A proline, set in a loop between a glycine and a phenylalanine, is the most distinctive residue of this site on a DUF4352 domain-containing protein from Bacillota. The surrounding surface mixes acidic side chains with hydrophobic ones. The binder is a nanobody of 121 residues, and both chains are numbered sequentially, without an antibody numbering scheme.

Target sequence: MEIIQHEQQKHNILLTSDYCPNQAMINEFQTIFFTCKLQRIELCEKELKDFIVDDGARFLMLHVTIRNITNEILTMYKDDFMITFDNEGPFEAEDNFGIRNQLPDEYALKPQEEISGCLVFIISSSAKKIMLSYTEYFDDESEGKTYKLKYKIG

Starting nanobody: QVQLVESGGGLVQAGGSLRLSCAASGFTVSGKNFWWYRQAPGKEREWVAAIAKRTDRSWYADSVKGRFTISRDNAKNTVYLQMNSLKPEDTAVYYCNVELTSSSGRISFYWGQGTQVTVSA

Structure prediction before any mutation:
């Protein structure tokens, strides 16, 4: 797992989080429809493109690769990805800001097709832990399994 | 002027029900994410429920699942929290919360002043 803060030098530093000492590092989950692999975590203070956040908050960018593992066209919604930080949340991914590589609000993947991009969230500047979650949602509006990736970031 | 006003709190016996309202002004509740939080005396604020901006899907803290329901009424510009099978540990001030982005691109979270819920044994 990678953690990158905008204040830091412009090195592509791969930081592996190991602050969960009782678990193997998990950066990927597989639903019945797709795989999602978290490639990199990036933290941005105050401003991202033309958007600013209130003092005490910052942007969290989760860079992911998503692959459709079904034989059907799969429609993805960024709103199905949720962030929890410390004891707050869940919060949906933010609407598309026009940032290069931000995943669209809605997109289709052909069978076996892959997309890479980022999900943007707003978290407290003091947050020490994050959890990305996704819950399977079916055509009849029933819910399936929830998948979670947890990391320490501070 | 953005404003959230919670109402509907009060004193109720354990096992009873209450419906909280979060009336919004200065913006429309349609297309917005809303949350309910609660804070008991001497404790940190905790998340209770959320409702999705586009689909009205809802999520709940484990402590309230099956007992509480969040909903939206766009015609009344109001978000609700239906609380059933109330327990003394549900006693808290309940707050609604919304995320808004201004025309200048400022992303802010707005809170109401809260409504007190007290559940007696």
């Amino acid at each position: 797992m990678e953690i990158i803060q905008h204040e830091q030098q412009k090195h592509n530093i791969l930081l592996t989080s190991d602050y969960c000492p009782n678990q193997a590092m998990i950066n990927e989950f597989q639903t019945i429809f797709f795989t999602c692999k978290l490639q990199r975590i990036e933290l941005c203070e105050k401003e991202l493109k033309d958007f600013i956040v209130d003092d005490g908050a910052r942007f969290l960018m989760l860079h992911v690769t998503i692959r459709n593992i079904t034989n059907e066209i799969l429609t993805m919604y960024k709103d199905d990805f949720m962030i929890t930080f410390d004891n707050e949340g869940p919060f949906e991914a933010e609407d598309n800001f026009g940032i290069r590589n931000q995943l669209p609000d809605e997109y289709a993947l052909k069978p076996q097709e892959e997309i890479s991009g980022c999900l943007v969230f707003i978290i407290s500047s003091s947050a020490k832990k994050i959890m990305l979650s996704y819950t399977e949602y079916f055509d009849d509006e029933s819910e399936g399994k929830t998948y979670k990736l947890k990391y320490k970031i501070g | 002027q953005v404003q959230l006003v919670e109402s509907g709190g009060g004193l109720v016996q354990a096992g009873g029900s209450l419906r909280l309202s979060c009336a919004a002004s200065g913006f429309t509740v349609s297309g917005k994410n809303f949350w309910w939080y609660r804070q008991a005396p001497g404790k940190e604020r905790e998340w209770v429920a959320a409702i999705a901006k586009r689909t009205d899907r809802s999520w709940y803290a484990d402590s309230v699942k099956g007992r509480f329901t969040i909903s939206r009424d766009n015609a009344k510009n109001t978000v609700y929290l239906q609380m059933n099978s109330l327990k003394p540990e549900d006693t808290a001030v309940y707050y609604c919360n919304v995320e808004l982005t201004s025309s200048s691109g400022r992303i802010s979270f707005y809170w109401g002043q809260g409504t007190q819920v007290t559940v007696s044994a």

All structures and binding effects described here come from computation rather than measurement. At the outset, the binder's W35 and W47 meet the target loop around that proline, P90, basic residues of CDR2 pair with target aspartates, and CDR3 forms backbone hydrogen bonds with target I52. Each design mutates the incumbent, meaning the best design so far, and is compared with it.

## Design 1: I107L

The predicted effect of I107L, in CDR3, is a decrease in binding. The isoleucine packs against target F59, F97 and I122. Leucine keeps the backbone bond to target I52 and adds F51 and V53, but loses F97, while two framework bonds to the target also disappear. Since the two side chains are isomers, shape probably matters here.

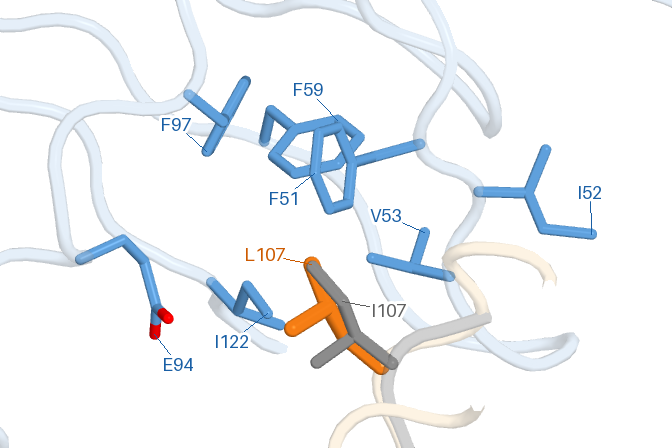
I107L beside target F51, V53, F59, F97 and I122, with the old side chain gray, the new one orange and target residues blue. In every panel, a dashed line is a polar contact in that particular model; the description keeps to bonds found in a majority of the models.

## Design 2: S108T

The binder bearing S108T, also in CDR3, is predicted to hold the target about as well as the incumbent. Threonine exchanges serine's hydrogen bond to target D54 for packing against it. Elsewhere, binder I107 gains target V53 and binder W35 loses its bond to P90. These changes may offset one another, and serine stays.

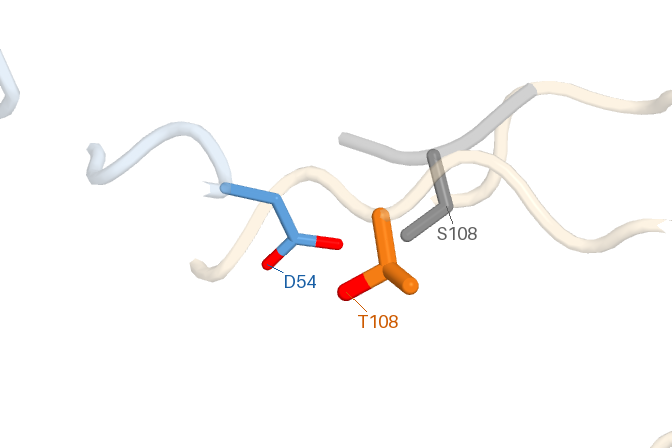
S108T beside target D54.

## Design 3: E99H

Introduced into CDR3 of the incumbent, E99H greatly loosens predicted binding. The glutamate lies near target E94, a like-charge pairing that histidine might be expected to relieve. The variant yields no reliable docked structure, however, so the cause cannot be traced to any contact.

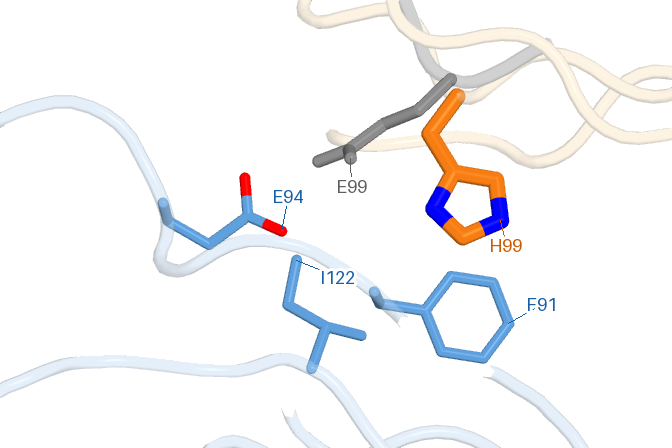
E99H with target F91, E94 and I122.

## Design 4: I107V

The computed outcome of I107V is a loss of binding. Valine retains the bond to target I52 and the packing on I122, but no longer reaches F59 or F97. Binder A52 gains target E92, while three bonds to the target's E88–P90 stretch vanish. The smaller side chain appears to underfill the hydrophobic patch.

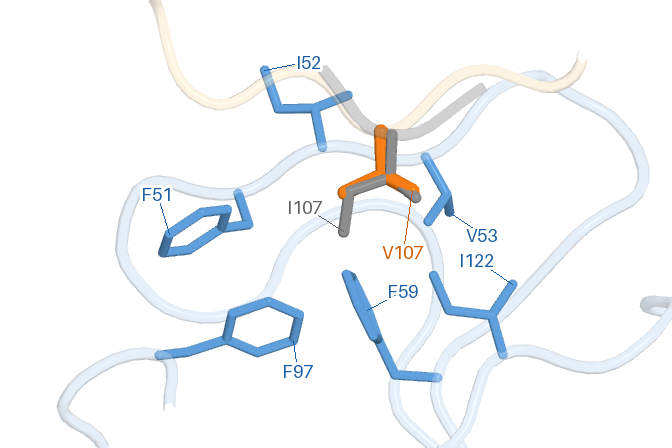
I107V beside target I52, F59, F97 and I122.

## Design 5: R57Q and S58A

One would expect the variant with R57Q and S58A, both in CDR2, to bind more weakly than the incumbent. Binder R57 forms a salt bridge with target D80 and rests on Y137, whereas glutamine only grazes Y137 and E143. Neither residue at binder position 58 makes a lasting contact. The lost bridge is the likelier cause, although the mutations are not separated.

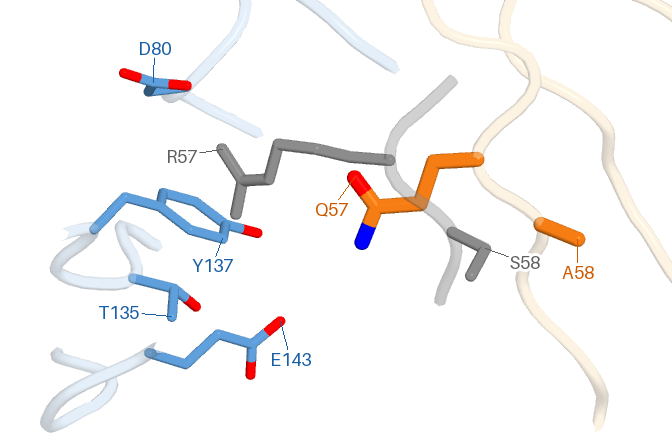
R57Q and S58A with target D80, Y137 and E143.

## Design 6: E99D

With the incumbent as the baseline, E99D sharply lowers predicted affinity. Aspartate keeps the negative charge that glutamate holds near target E94, on a shorter side chain. The binder again cannot be placed with confidence, so any role for length remains conjecture.

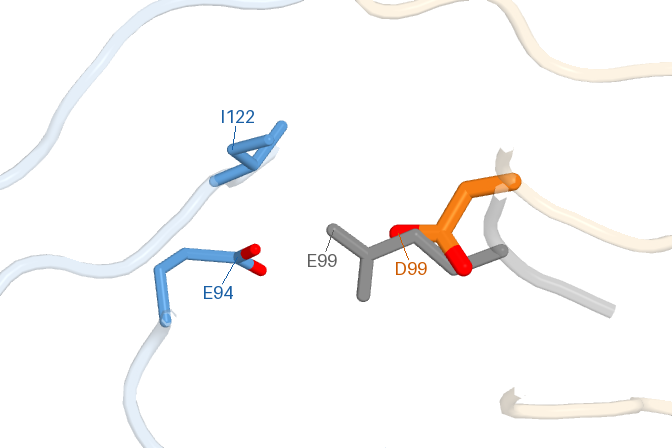
E99D with target E94 and I122.

## Design 7: E99P and I107L

For E99P combined with I107L, the predicted change in binding is a large decrease. No dependable complex emerges to show what becomes of the contacts with target E94 and the hydrophobic patch. Leucine alone is already unfavorable, and proline may add to the damage by restricting the CDR3 backbone.

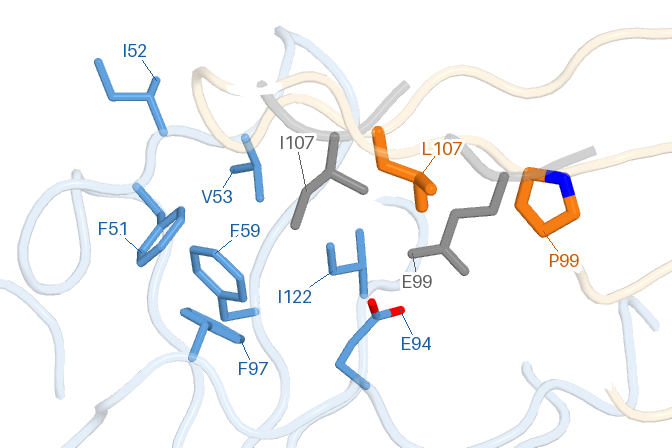
E99P and I107L with target F59, E94, F97 and I122.

## Design 8: R57W

The binder carrying R57W is modelled to hold the target less well than the incumbent. Tryptophan preserves the packing on target Y137 but cannot form the salt bridge with D80, and binder W47 loses its bond to target G89. Together with design 5, this suggests that the arginine's charge matters.

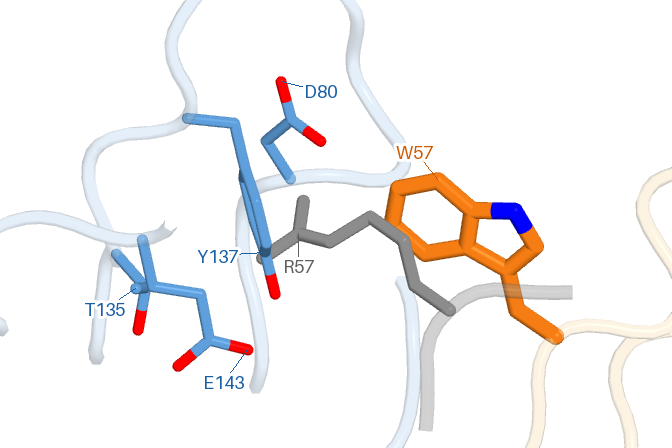
R57W beside target D80, Y137 and E143.

## Design 9: V29I

Placed in CDR1 of the incumbent, V29I tightens predicted binding. Neither valine nor isoleucine touches the target consistently. Instead, binder K53 gains a salt bridge with target D79 and hydrogen bonds to E92 and A93, while binder W47 loses its bond to G89. The larger residue may act indirectly by adjusting the neighboring loops. This design becomes the incumbent.

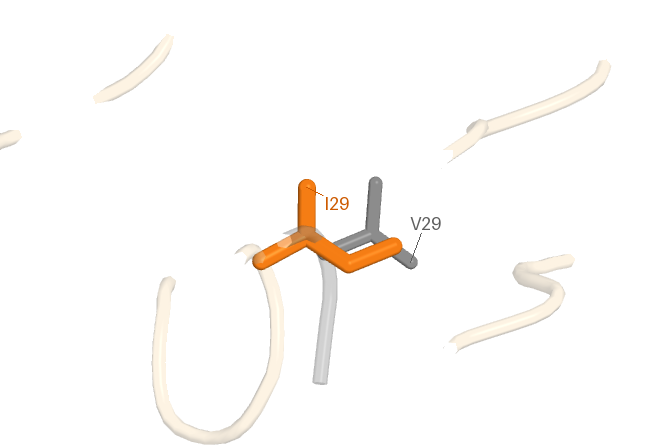
V29I, with no target residue close enough to be drawn.

## Design 10: N33Q and E99Q

The computed result of N33Q in CDR1 with E99Q in CDR3 is an improvement in binding. Where asparagine only brushes target E92, the longer Q33 packs against it and bonds to its backbone. Binder Q99 replaces the like-charge pairing with a hydrogen bond to target E94. In the framework, Y37 gains a bond to target E88 and W47 recovers its bond to G89. Either mutation could be responsible, and both are carried forward.

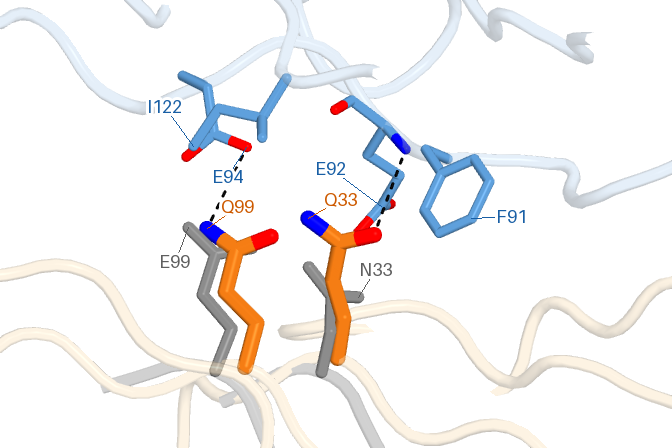
N33Q and E99Q beside target F91, E92 and E94.

## Design 11: I107V

On this new background, one would expect I107V to bind more weakly than the incumbent. The isoleucine now contacts target F51, V53, F59, F97 and I122. Valine keeps V53, I122 and the backbone bonds to I52 and D54, but loses all three phenylalanines. As in design 4, insufficient reach is the probable explanation.

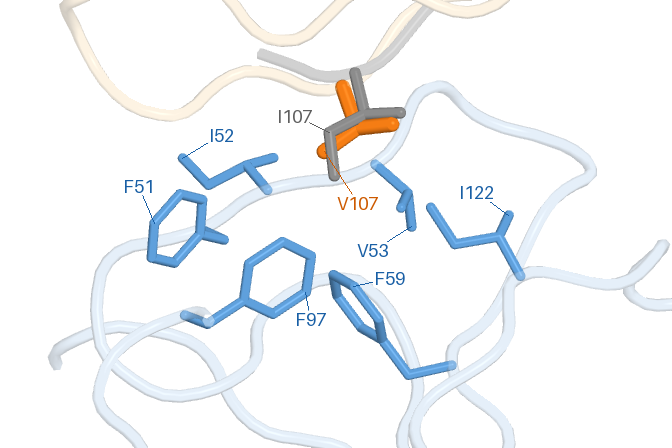
I107V beside target F51, V53, F59, F97 and I122.

## Design 12: T101F

Relative to the incumbent, T101F in CDR3 lowers predicted affinity substantially. Threonine packs on target F51, and phenylalanine keeps that contact while adding F97. The contacts do not explain the loss, although a bulky ring might crowd a patch that binder I107 already occupies.

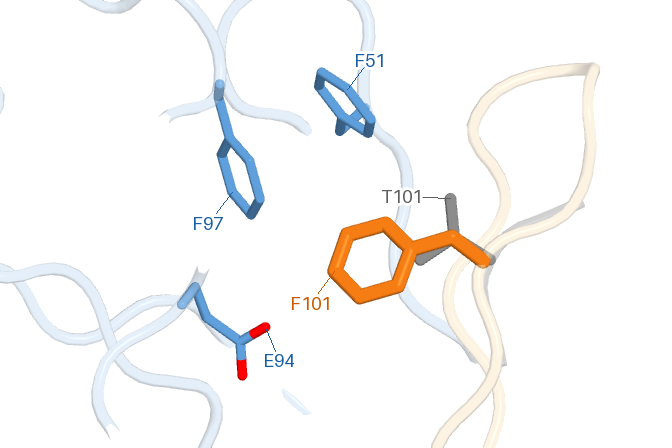
T101F beside target F51, E94 and F97.

## Design 13: Q99R and G105Y

The predicted effect of Q99R with G105Y, both in CDR3, is a decrease in binding. Arginine turns the hydrogen bond to target E94 into a salt bridge and packs on I122. Tyrosine adds contact with target F51 and keeps glycine's backbone bond to I52. These apparent gains leave the outcome unexplained, and neither mutation can be singled out.

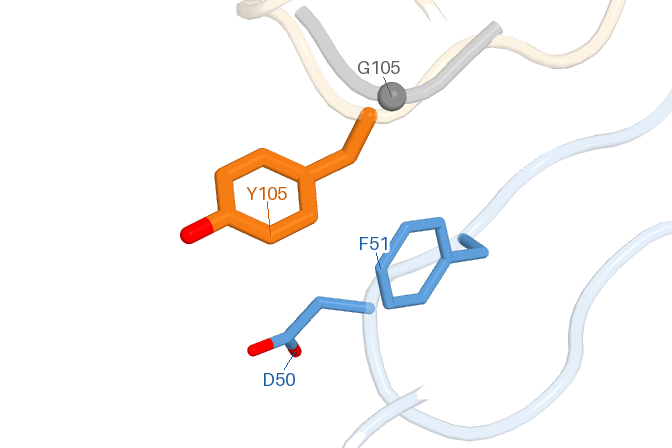
G105Y beside target D50 and F51.

## Design 14: W35V

The binder bearing W35V, in CDR1, is predicted to hold the target better than the incumbent. Tryptophan bonds to the backbone of target P90 and packs on F91, which valine only skims. Binder Q33 shifts its contact from target E92 to F91, and binder W47 gives up its G89 bond while gaining packing on E88 and F91. Removing the large ring may let these neighbors settle against the loop. This design becomes the incumbent.

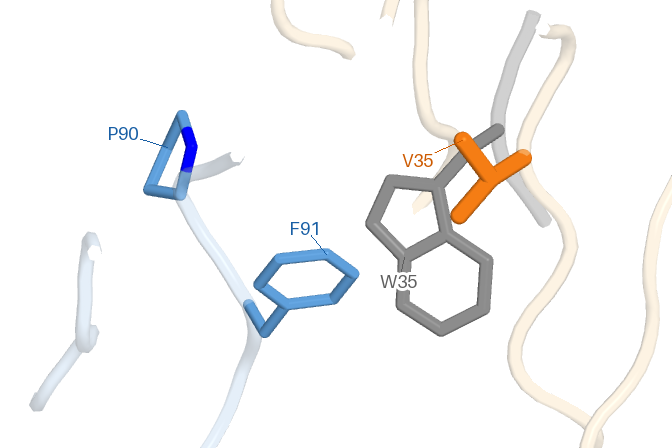
W35V beside target P90 and F91.

## Design 15: A50N and F109K

Together, A50N in CDR2 and F109K in CDR3 roughly preserve predicted binding. Alanine scarcely meets target P90, whereas asparagine bonds to its backbone and packs on F91, though binder Q33 and W47 each lose a contact with that loop. Lysine abandons phenylalanine's packing on target V53, A57 and I122, and only grazes D54. A gain at one position may mask a loss at the other. Neither mutation is retained.

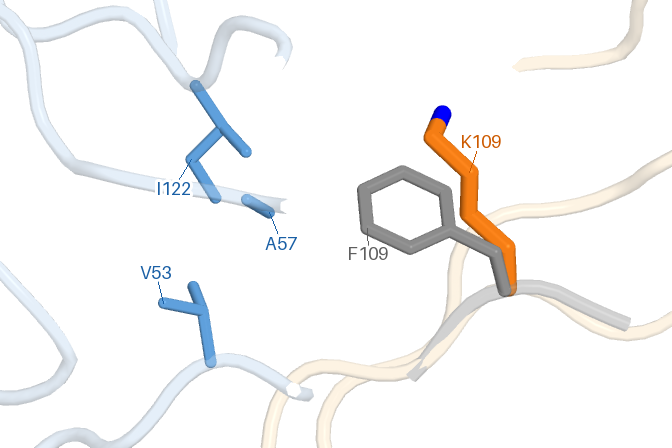
F109K with target V53, A57 and I122.

## Design 16: R54H

The computed outcome of R54H, in CDR2, is essentially no change in binding. The arginine forms salt bridges with target D79 and D95 but also lies near the positive K78. Histidine makes only marginal contact with the aspartates and avoids the like-charge pairing, so attraction and repulsion may be lost together. Arginine stays.

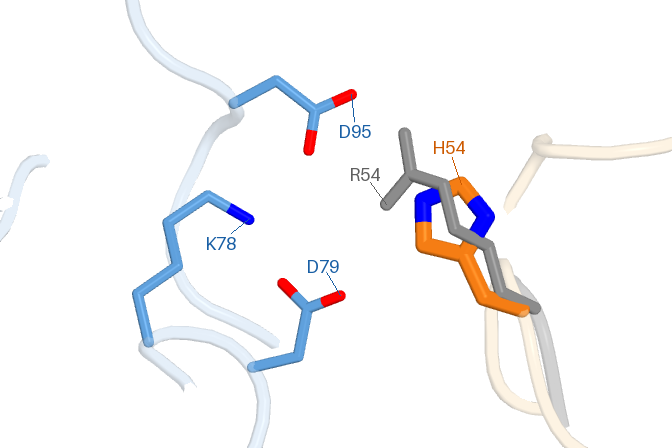
R54H beside target K78, D79 and D95.

## Design 17: F109N

One would expect the F109N variant to bind far more weakly than the incumbent. Like lysine, asparagine forfeits the packing on target V53, A57 and I122 and hardly reaches D54. Binder W47 also loses contact with target E88 and F91. Hydrophobic cover here seems important, so design 15 may reflect compensation by A50N or a better tolerance of lysine's long aliphatic chain.

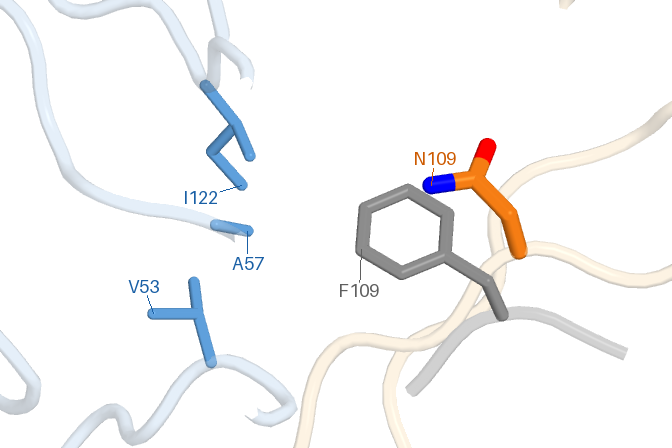
F109N with target V53, A57 and I122.

## Design 18: G105E

Against the incumbent, G105E leaves predicted affinity near baseline. Glutamate maintains the backbone bond to target I52 and adds packing on D50 and F51, but brings its negative charge close to D50. Packing and repulsion plausibly cancel, and glycine stays.

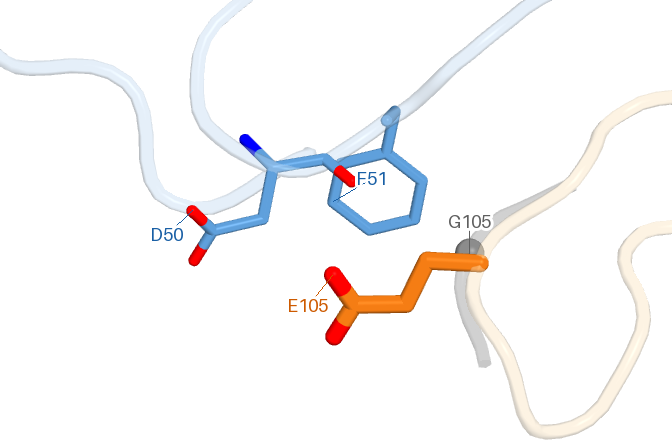
G105E beside target D50 and F51.

## The final design and the target's preferences

The best design overall is design 14, which carries V29I, N33Q, W35V and E99Q. It is predicted to bind far better than the starting nanobody, with a confidently modelled interface.

Final sequence: QVQLVESGGGLVQAGGSLRLSCAASGFTISGKQFVWYRQAPGKEREWVAAIAKRTDRSWYADSVKGRFTISRDNAKNTVYLQMNSLKPEDTAVYYCNVQLTSSSGRISFYWGQGTQVTVSA

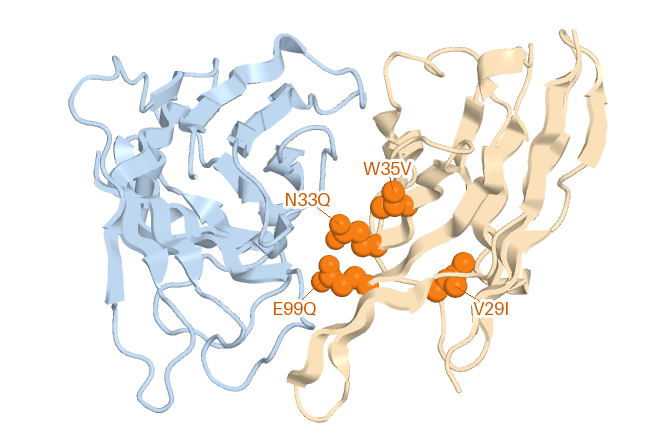
The final complex, with the target pale blue, the binder pale orange and the side chains that differ from the start as orange spheres.

The predictions favor a CDR3 that pairs its backbone with target I52 and D54 and covers the adjacent hydrophobic patch. Binder position 107 does best with isoleucine, which reaches target F51, F59 and F97, and position 109 with phenylalanine over target V53, A57 and I122. Threonine is preferred to a large ring at binder position 101, while positions 105 and 108 tolerate some variation.

Toward the target's acidic residues, the predictions favor arginine at binder position 57, facing D80 and E143, and the final design also pairs binder K53 with D79 and D95. Positive charge seems dispensable at binder position 54, near target K78. Opposite target E94, neutral glutamine is favored at binder position 99, though it is tested only alongside N33Q. Around target P90 and F91, a small valine at binder position 35 is preferred, with Q33, W47 and W59 supplying the packing, and isoleucine at position 29 appears to help indirectly.

The changes to avoid, on these predictions, are leucine or valine at binder position 107, asparagine at 109, phenylalanine at 101, loss of the arginine at 57, and histidine, aspartate or probably proline at 99. Added bulk and extra contacts do not in themselves improve predicted binding to this target.